The binder covers a mostly helical face of a DUF2573 domain-containing protein from Paenibacillus, where leucines and aromatic side chains lie among many lysines and arginines. All structures and binding outcomes here are computer predictions, not measurements.

The target sequence is: MTDNLSASFDALLEKYADLLTGHTDTATVEKVKMWALYNHMHKTMPNLTRHWNNANPEGKAAVRALFEEIKQMNEAHRANEGDEQ

The starting 76-residue minibinder is: QSEPETFSELEEELEELLYALIILGIPKGSPKYKRFRKINSLLVDFNLFYFDNYDKEPVEEIYQRYLAEKRRERNQ

The two are predicted to dock like this:
Amino acid sequence: MTDNLSASFDALLEKYADLLTGHTDTATVEKVKMWALYNHMHKTMPNLTRHWNNANPEGKAAVRALFEEIKQMNEAHRANEGDEQ
Amino acid sequence: QSEPETFSELEEELEELLYALIILGIPKGSPKYKRFRKINSLLVDFNLFYFDNYDKEPVEEIYQRYLAEKRRERNQ
């Protein structure tokens, strides 16, 4: 029962990760999940994420590195798909 | 096909595009897919900008600052 929910939701996330990055491996899907959740929290609860960032400078740097990685994967995906300049 | 004028409009368009691509199965190579890639790249770039530039202002005000900076870069 619980594995049916997990499997169906993971399929949605795999489709999103594929659209965003061109990849659907487990490690990439987990990165996309973290990226999406942090963005939601940062938009809706900015005082929470600001406090966490200030108290956790290494964590802040790791999140920023994740954001840069997502950006690079998206840019590489667009290039591989032959997007016009 | 201009950038969305507000962050709320960006989110609405992204939802419509994702619905079309994921639920309705509109194929890669379609105009909607090409638009999605542009809108999603804008979101990914803005999310990094927002990460670096947030303070106590609402996300919409930071999005307007982002757009103003992008327009300034384009006009140089």
């Amino acid at each position: 029962m619980t594995d049916n929910l997990s499997a169906s939701f993971d399929a949605l996330l795999e489709k999103y990760a594929d659209l965003l990055t061109g990849h659907t491996d487990t490690a990439t899907v987990e990165k996309v999940k973290m990226w999406a959740l942090y963005n939601h929290m940062h938009k809706t609860m900015p005082n929470l994420t600001r406090h966490w960032n200030n108290a956790n400078p290494e964590g802040k740097a790791a999140v920023r590195a994740l954001f840069e990685e997502i950006k690079q994967m998206n840019e590489a995906h667009r290039a591989n798909e032959g997007d016009e300049q | 096909q201009s950038e969305p004028e507000t962050f709320s409009e960006l989110e609405e368009e992204l939802e419509e595009l994702l619905y079309a691509l994921i639920i309705l199965g509109i194929p890669k190579g379609s105009p909607k897919y090409k638009r999605f890639r542009k809108i999603n790249s804008l979101l990914v770039d803005f999310n990094l900008f927002y990460f670096d530039n947030y303070d106590k202002e609402p996300v919409e005000e930071i999005y307007q600052r982002y757009l103003a900076e992008k327009r300034r870069e384009r006009n140089q």

Binder helix 2 supplies most of the contacts, with helix 1 alongside. Every mutation is in the binder, and each variant is made from and compared with the running best, initially the starting design.

Does F36W give better predicted affinity than the running best?

Result: No, predicted affinity is about equal. In helix 2, tryptophan keeps phenylalanine's contact with target L19 and adds a hydrogen bond to its backbone. Binder K28 loses its salt bridge to target D18, which may offset the gain.

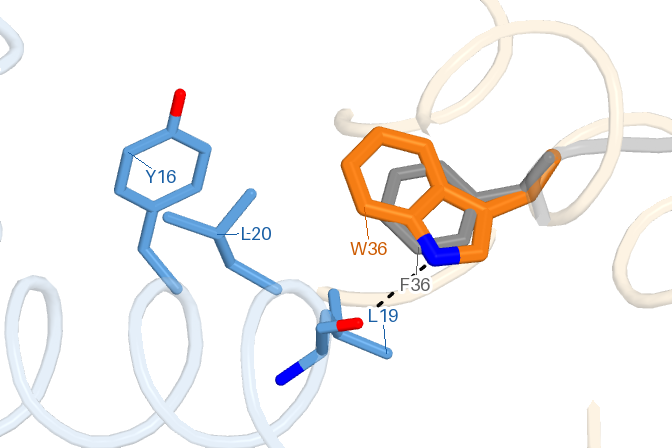
F36W beside target Y16, L19 and L20, with the old side chain gray, the new one orange and target residues blue. Throughout, dashed lines are the polar contacts of just the one model drawn; some don't hold up in repeat predictions, and the text doesn't count them.

Will L18F let the binder engage the target more strongly in the model?

Result: No, modelled engagement is about as strong. This helix 1 leucine rests against target Y16, and phenylalanine reaches target L19 too. Either hydrophobic side chain seems adequate.

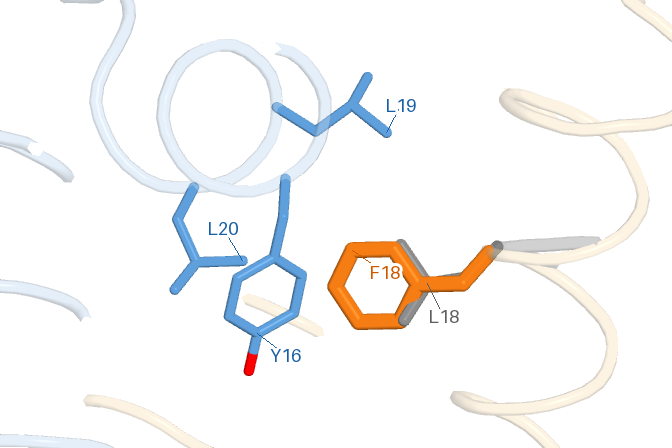
L18F beside target Y16, L19 and L20.

Is the Y54M variant expected to bind better or worse?

Result: Neither; expected binding is about the same. In the loop after helix 2, methionine retains tyrosine's contacts with target H42 and R50 and adds T49 and N53. The aromatic ring appears dispensable.

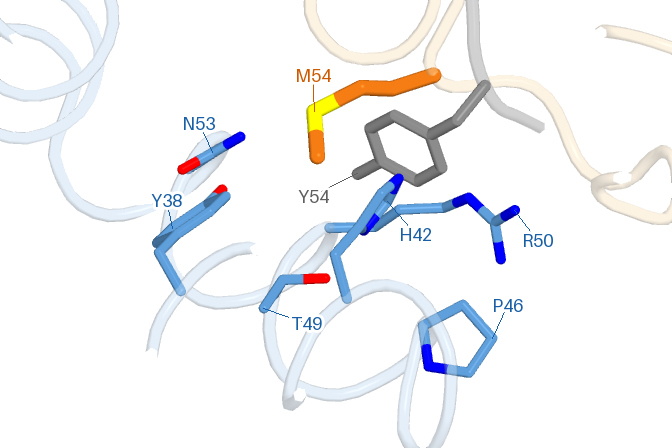
Y54M near target H42, T49, R50 and N53.

Is F36L with N40M a favourable change for predicted binding?

Result: The pair is predicted to be neutral. In helix 2, leucine still meets target L19, while methionine settles against target Y16, L19 and L20, replacing an asparagine that only grazed the surface. Binder I22 loses target L19, so packing may simply be redistributed.

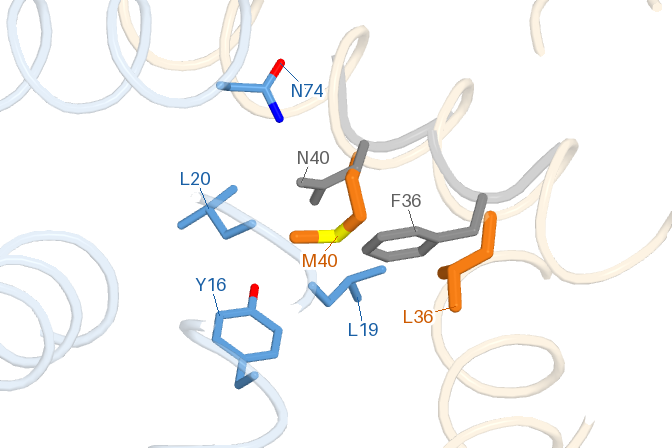
F36L and N40M near target Y16, L19, L20 and N74.

Does S41K reduce predicted binding?

Result: No, predicted binding holds. This helix 2 serine hydrogen-bonds to target N74 and R78. Lysine gives up those bonds and brings positive charge near target K71 and R78, but still lies along R78. Its flexibility may limit the repulsion.

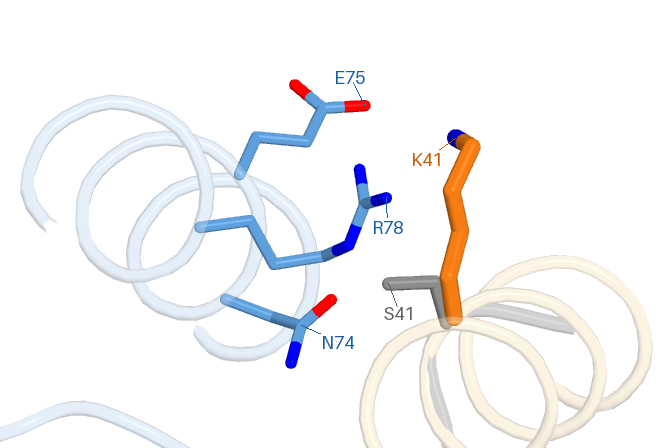
S41K near target N74, E75 and R78.

Does F51Q improve on the predicted affinity of the running best?

Result: No, predicted affinity is poorer. Late in helix 2, F51 sits among target Y38, K60, V63, R64 and F67. Glutamine keeps only R64 and F67, suggesting that a smaller, polar side chain leaves this pocket underfilled.

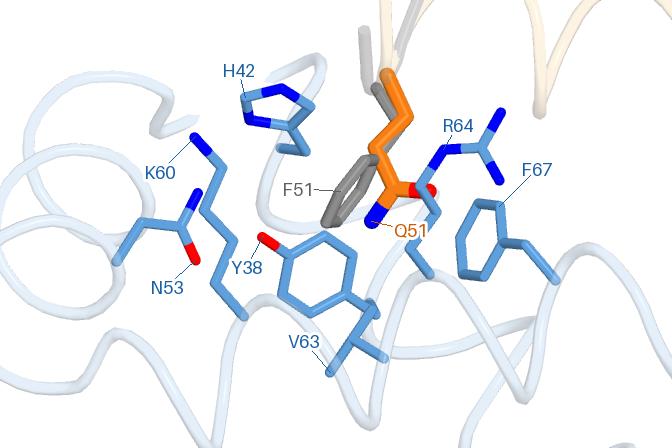
F51Q among target Y38, K60, V63, R64 and F67.

Will Y50P make the modelled interaction stronger?

Result: No, it is predicted to be far weaker. Tyrosine lies against target H42 and K43 and hydrogen-bonds to the H42 backbone, whereas proline makes no lasting contact. Lacking a backbone NH, proline may also distort helix 2.

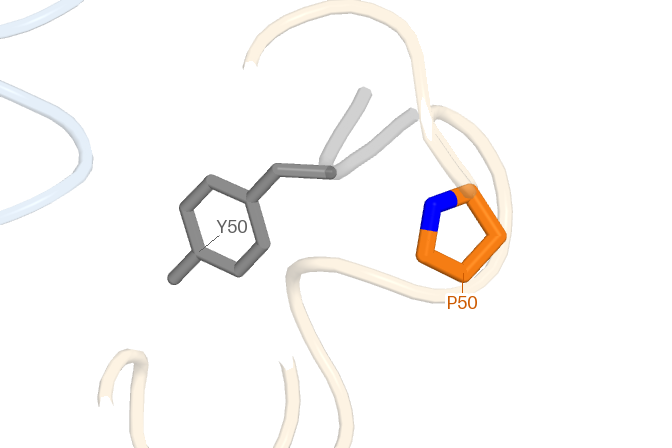
Y50P, with the old binder laid onto the new pose and no target residue close enough to draw.

For someone choosing what to order, does L48E look better or worse?

Result: Worse; predicted binding drops sharply. This helix 2 leucine leans on target R64. Glutamate forms salt bridges with target R64 and K71, while binder E11 loses its bridge to target K43. The new charge pairs probably cannot repay the lost nonpolar contact and the cost of stripping water from glutamate.

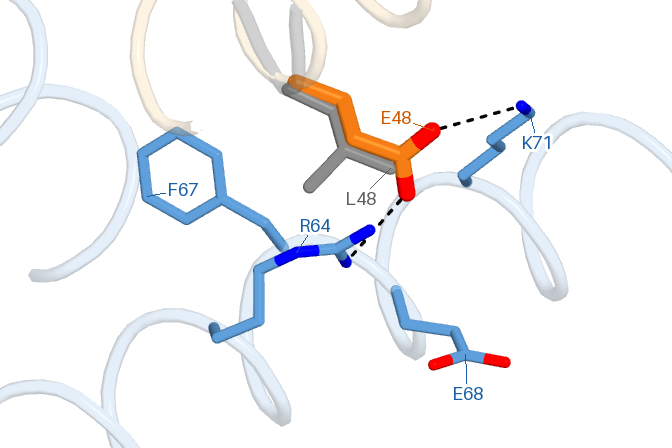
L48E near target R64, F67, E68 and K71.

Would L48F together with K56E be favourable in the model?

Result: No, the pair is predicted to be unfavourable. Phenylalanine keeps target R64 and adds F67 and E68. In the loop, glutamate makes a salt bridge with target R50, which lysine only brushed. These gains do not explain the decline, and neither mutation can be singled out.

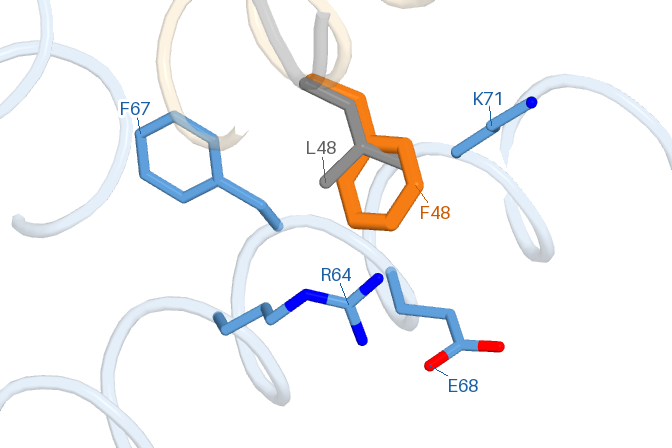
L48F near target R64, F67, E68 and K71.

Does K28R with D45L lower expected binding?

Result: No, expected binding holds. In the loop after helix 1, arginine pairs with target E81 where lysine paired with D18. In helix 2, leucine replaces aspartate's salt bridge to target K71 with nonpolar contact. Neither original pairing seems essential.

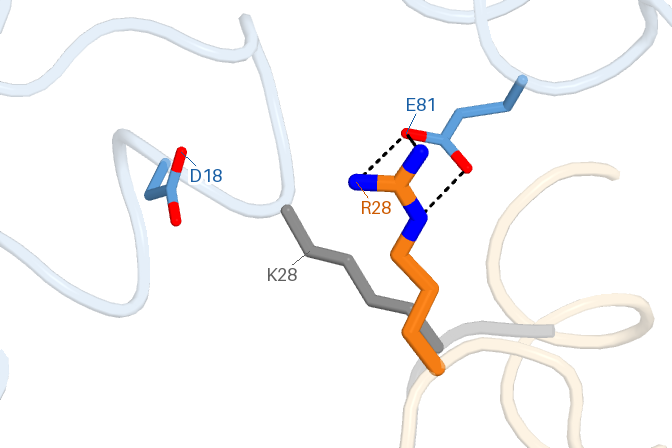
K28R with target D18 and E81.

Does F51K give the binder better predicted affinity?

Result: No, predicted affinity is far poorer. Lysine touches target V63 and F67 but loses the ring's contacts with Y38, K60 and R64. A positive charge in a pocket bordered by basic residues plausibly compounds the lost packing.

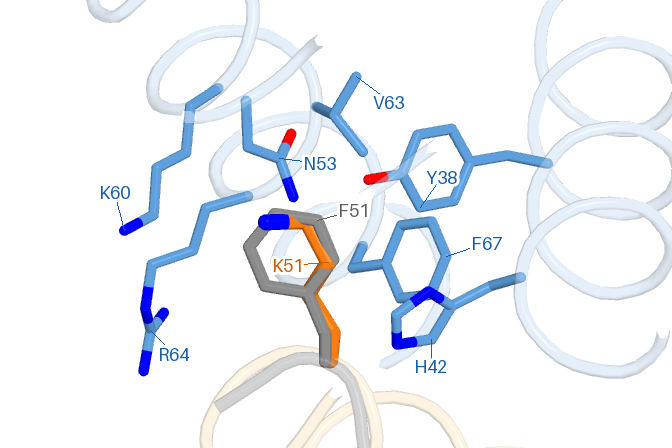
F51K among target Y38, K60, V63, R64 and F67.

Will F51E let the binder grip more strongly in the model?

Result: No, the modelled grip is weaker. Glutamate hydrogen-bonds to target H42 but retains only F67 from the original pocket. Opposite charge is apparently no substitute for the ring.

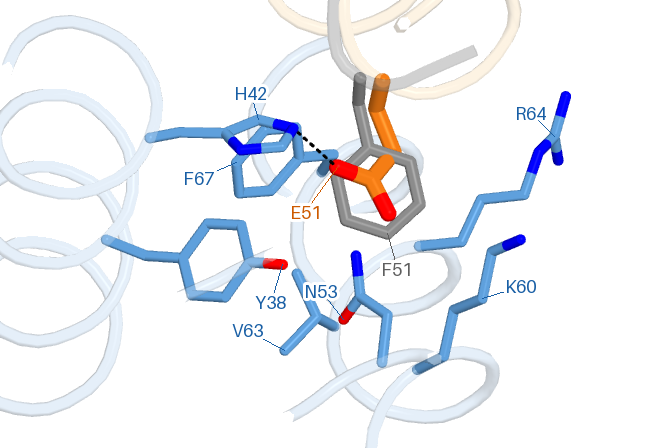
F51E near target Y38, H42, R64 and F67.

Should the variant with V44L and F51N be expected to bind better or worse?

Result: Worse; expected binding drops. Midway along helix 2, leucine keeps valine's contacts with target W35, I70 and K71 and adds N74. Asparagine scarcely reaches the pocket F51 filled. Earlier variants make F51N the likelier cause, though this pair does not isolate it.

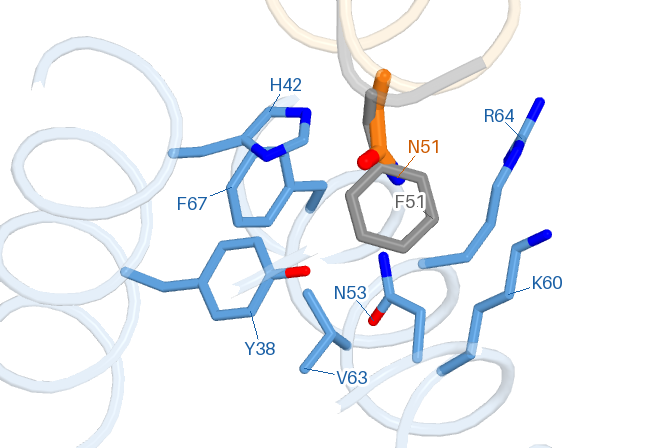
F51N near target Y38, H42, R64 and F67.

Is K38R a favourable change for modelled binding?

Result: It is predicted to be neutral. Neither side chain makes sustained contact with the target from this helix 2 position, and the swap preserves charge.

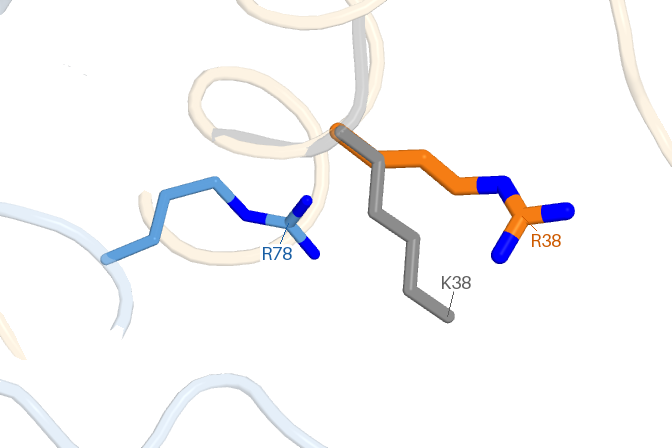
K38R with target R78.

Does Y54E with K56G reduce predicted binding?

Result: No, predicted binding increases, and this variant becomes the running best. Glutamate keeps target H42, adds P46 and turns tyrosine's contact with R50 into a salt bridge. Glycine, like lysine before it, hardly touches target R50, but removes a nearby positive charge and may loosen the loop. Binder F46 and N47 also gain contacts with target K43, while binder E11 loses its salt bridge there. The credit belongs to the pair.

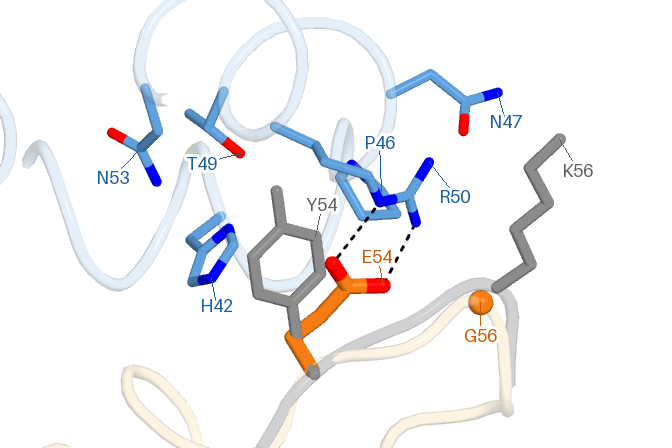
Y54E and K56G near target H42, P46 and R50.

Does R37Q with N47A give better predicted affinity than the new running best?

Result: No, predicted affinity is about equal. In helix 2, glutamine gives up arginine's salt bridges to target E81 and D83. Alanine keeps target F67 but loses asparagine's contact with N39 and hydrogen bond to K43. Binder E11 regains its salt bridge to target K43, perhaps compensating.

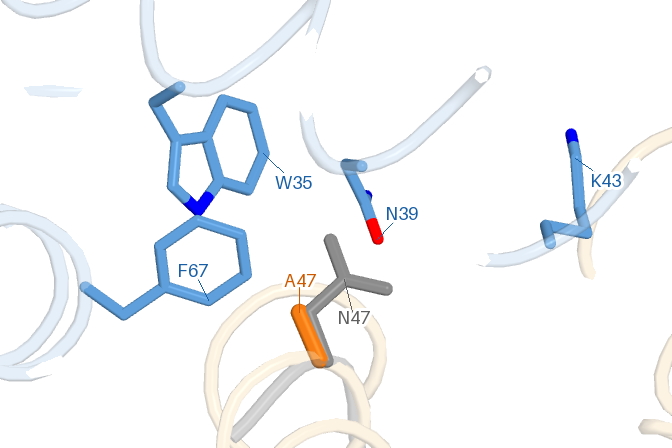
N47A near target W35, N39, K43 and F67.

Will L43K strengthen the modelled interaction?

Result: No, it is predicted to be about as strong. The helix 2 leucine only skims target W35, and lysine finds no steady partner. Some helix 1 packing is lost and polar contacts appear elsewhere, but the position itself seems peripheral.

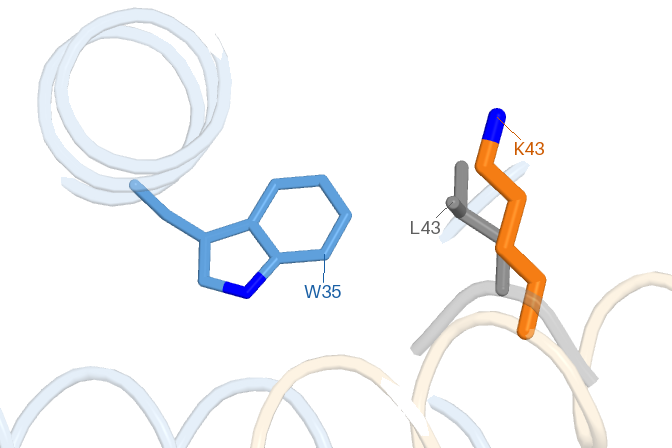
L43K beside target W35.

Is the N40I variant predicted to bind better or worse?

Result: Better; predicted binding improves, making this the running best. Asparagine sat loosely near target Y16, L20 and N74, whereas isoleucine rests against L20. A nonpolar side chain plausibly suits that leucine, even though binder Y33 and S41 lose hydrogen bonds to target H77 and N74. Methionine here, paired with F36L, brought no gain, so shape or context probably matters too.

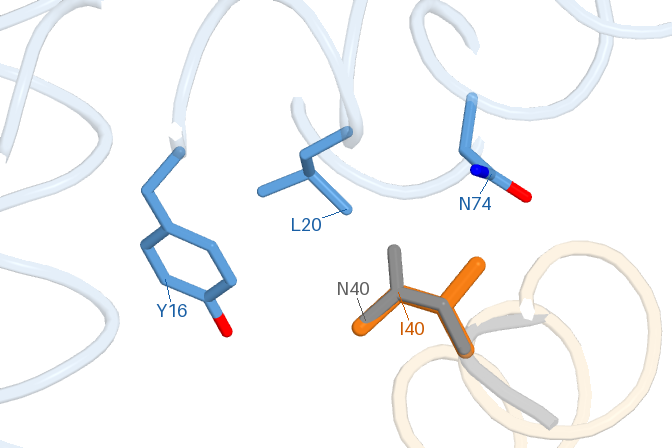
N40I near target Y16, L20 and N74.

Is R37N favourable for predicted binding?

Result: No, it is predicted to be unfavourable. Asparagine touches target R78 but loses arginine's salt bridges to E81 and D83, and binder V44 loses target W35 and I70. R37Q with N47A shed the same bridges without a decline, so the disturbed packing may matter more, perhaps because asparagine is a poor helix former.

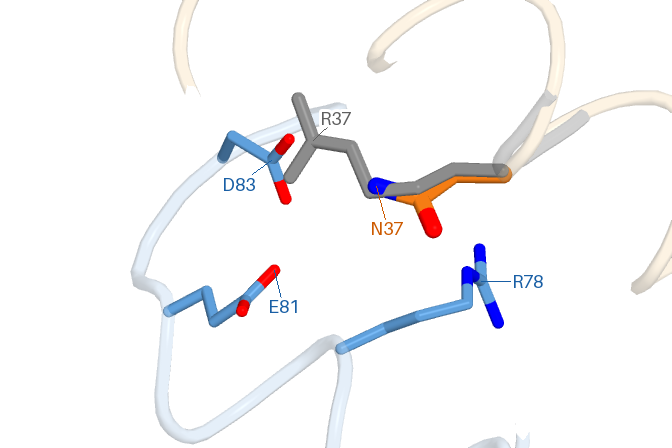
R37N near target R78, E81 and D83.

The best design overall carries N40I, Y54E and K56G. It is predicted to bind better than the starting design, and its interface is modelled with confidence.

Its sequence is: QSEPETFSELEEELEELLYALIILGIPKGSPKYKRFRKIISLLVDFNLFYFDNEDGEPVEEIYQRYLAEKRRERNQ

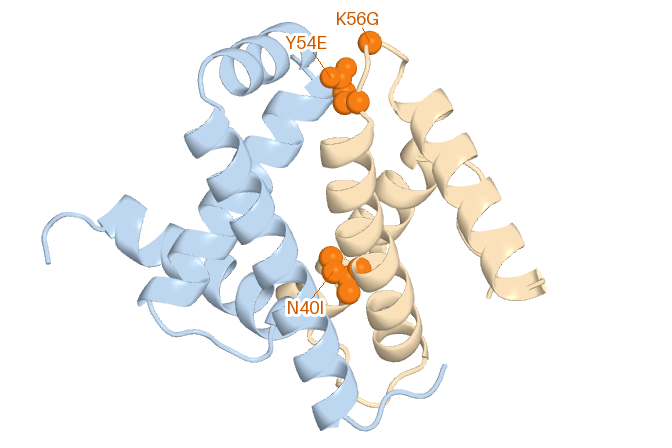
The final complex, with the target pale blue, the binder pale orange and side chains that differ from the start as orange spheres.

The predictions favour a binder anchored by nonpolar contacts along helix 2: phenylalanine at 51 in the pocket around target Y38, V63 and F67, leucine at 48 against target R64, and tyrosine at 50 against target H42 and K43. They also favour isoleucine at 40 beside target L20, and glutamate at 54 facing target R50 together with glycine at 56. Arginine at 37 is worth keeping, while binder positions 18 and 36 accept other hydrophobic residues, and 38, 41 and 43 tolerate the basic side chains tried. The changes to avoid are polar or charged residues at 51, glutamate at 48, proline at 50 and asparagine at 37. On this basic surface, a new salt bridge alone is no assurance of better predicted binding.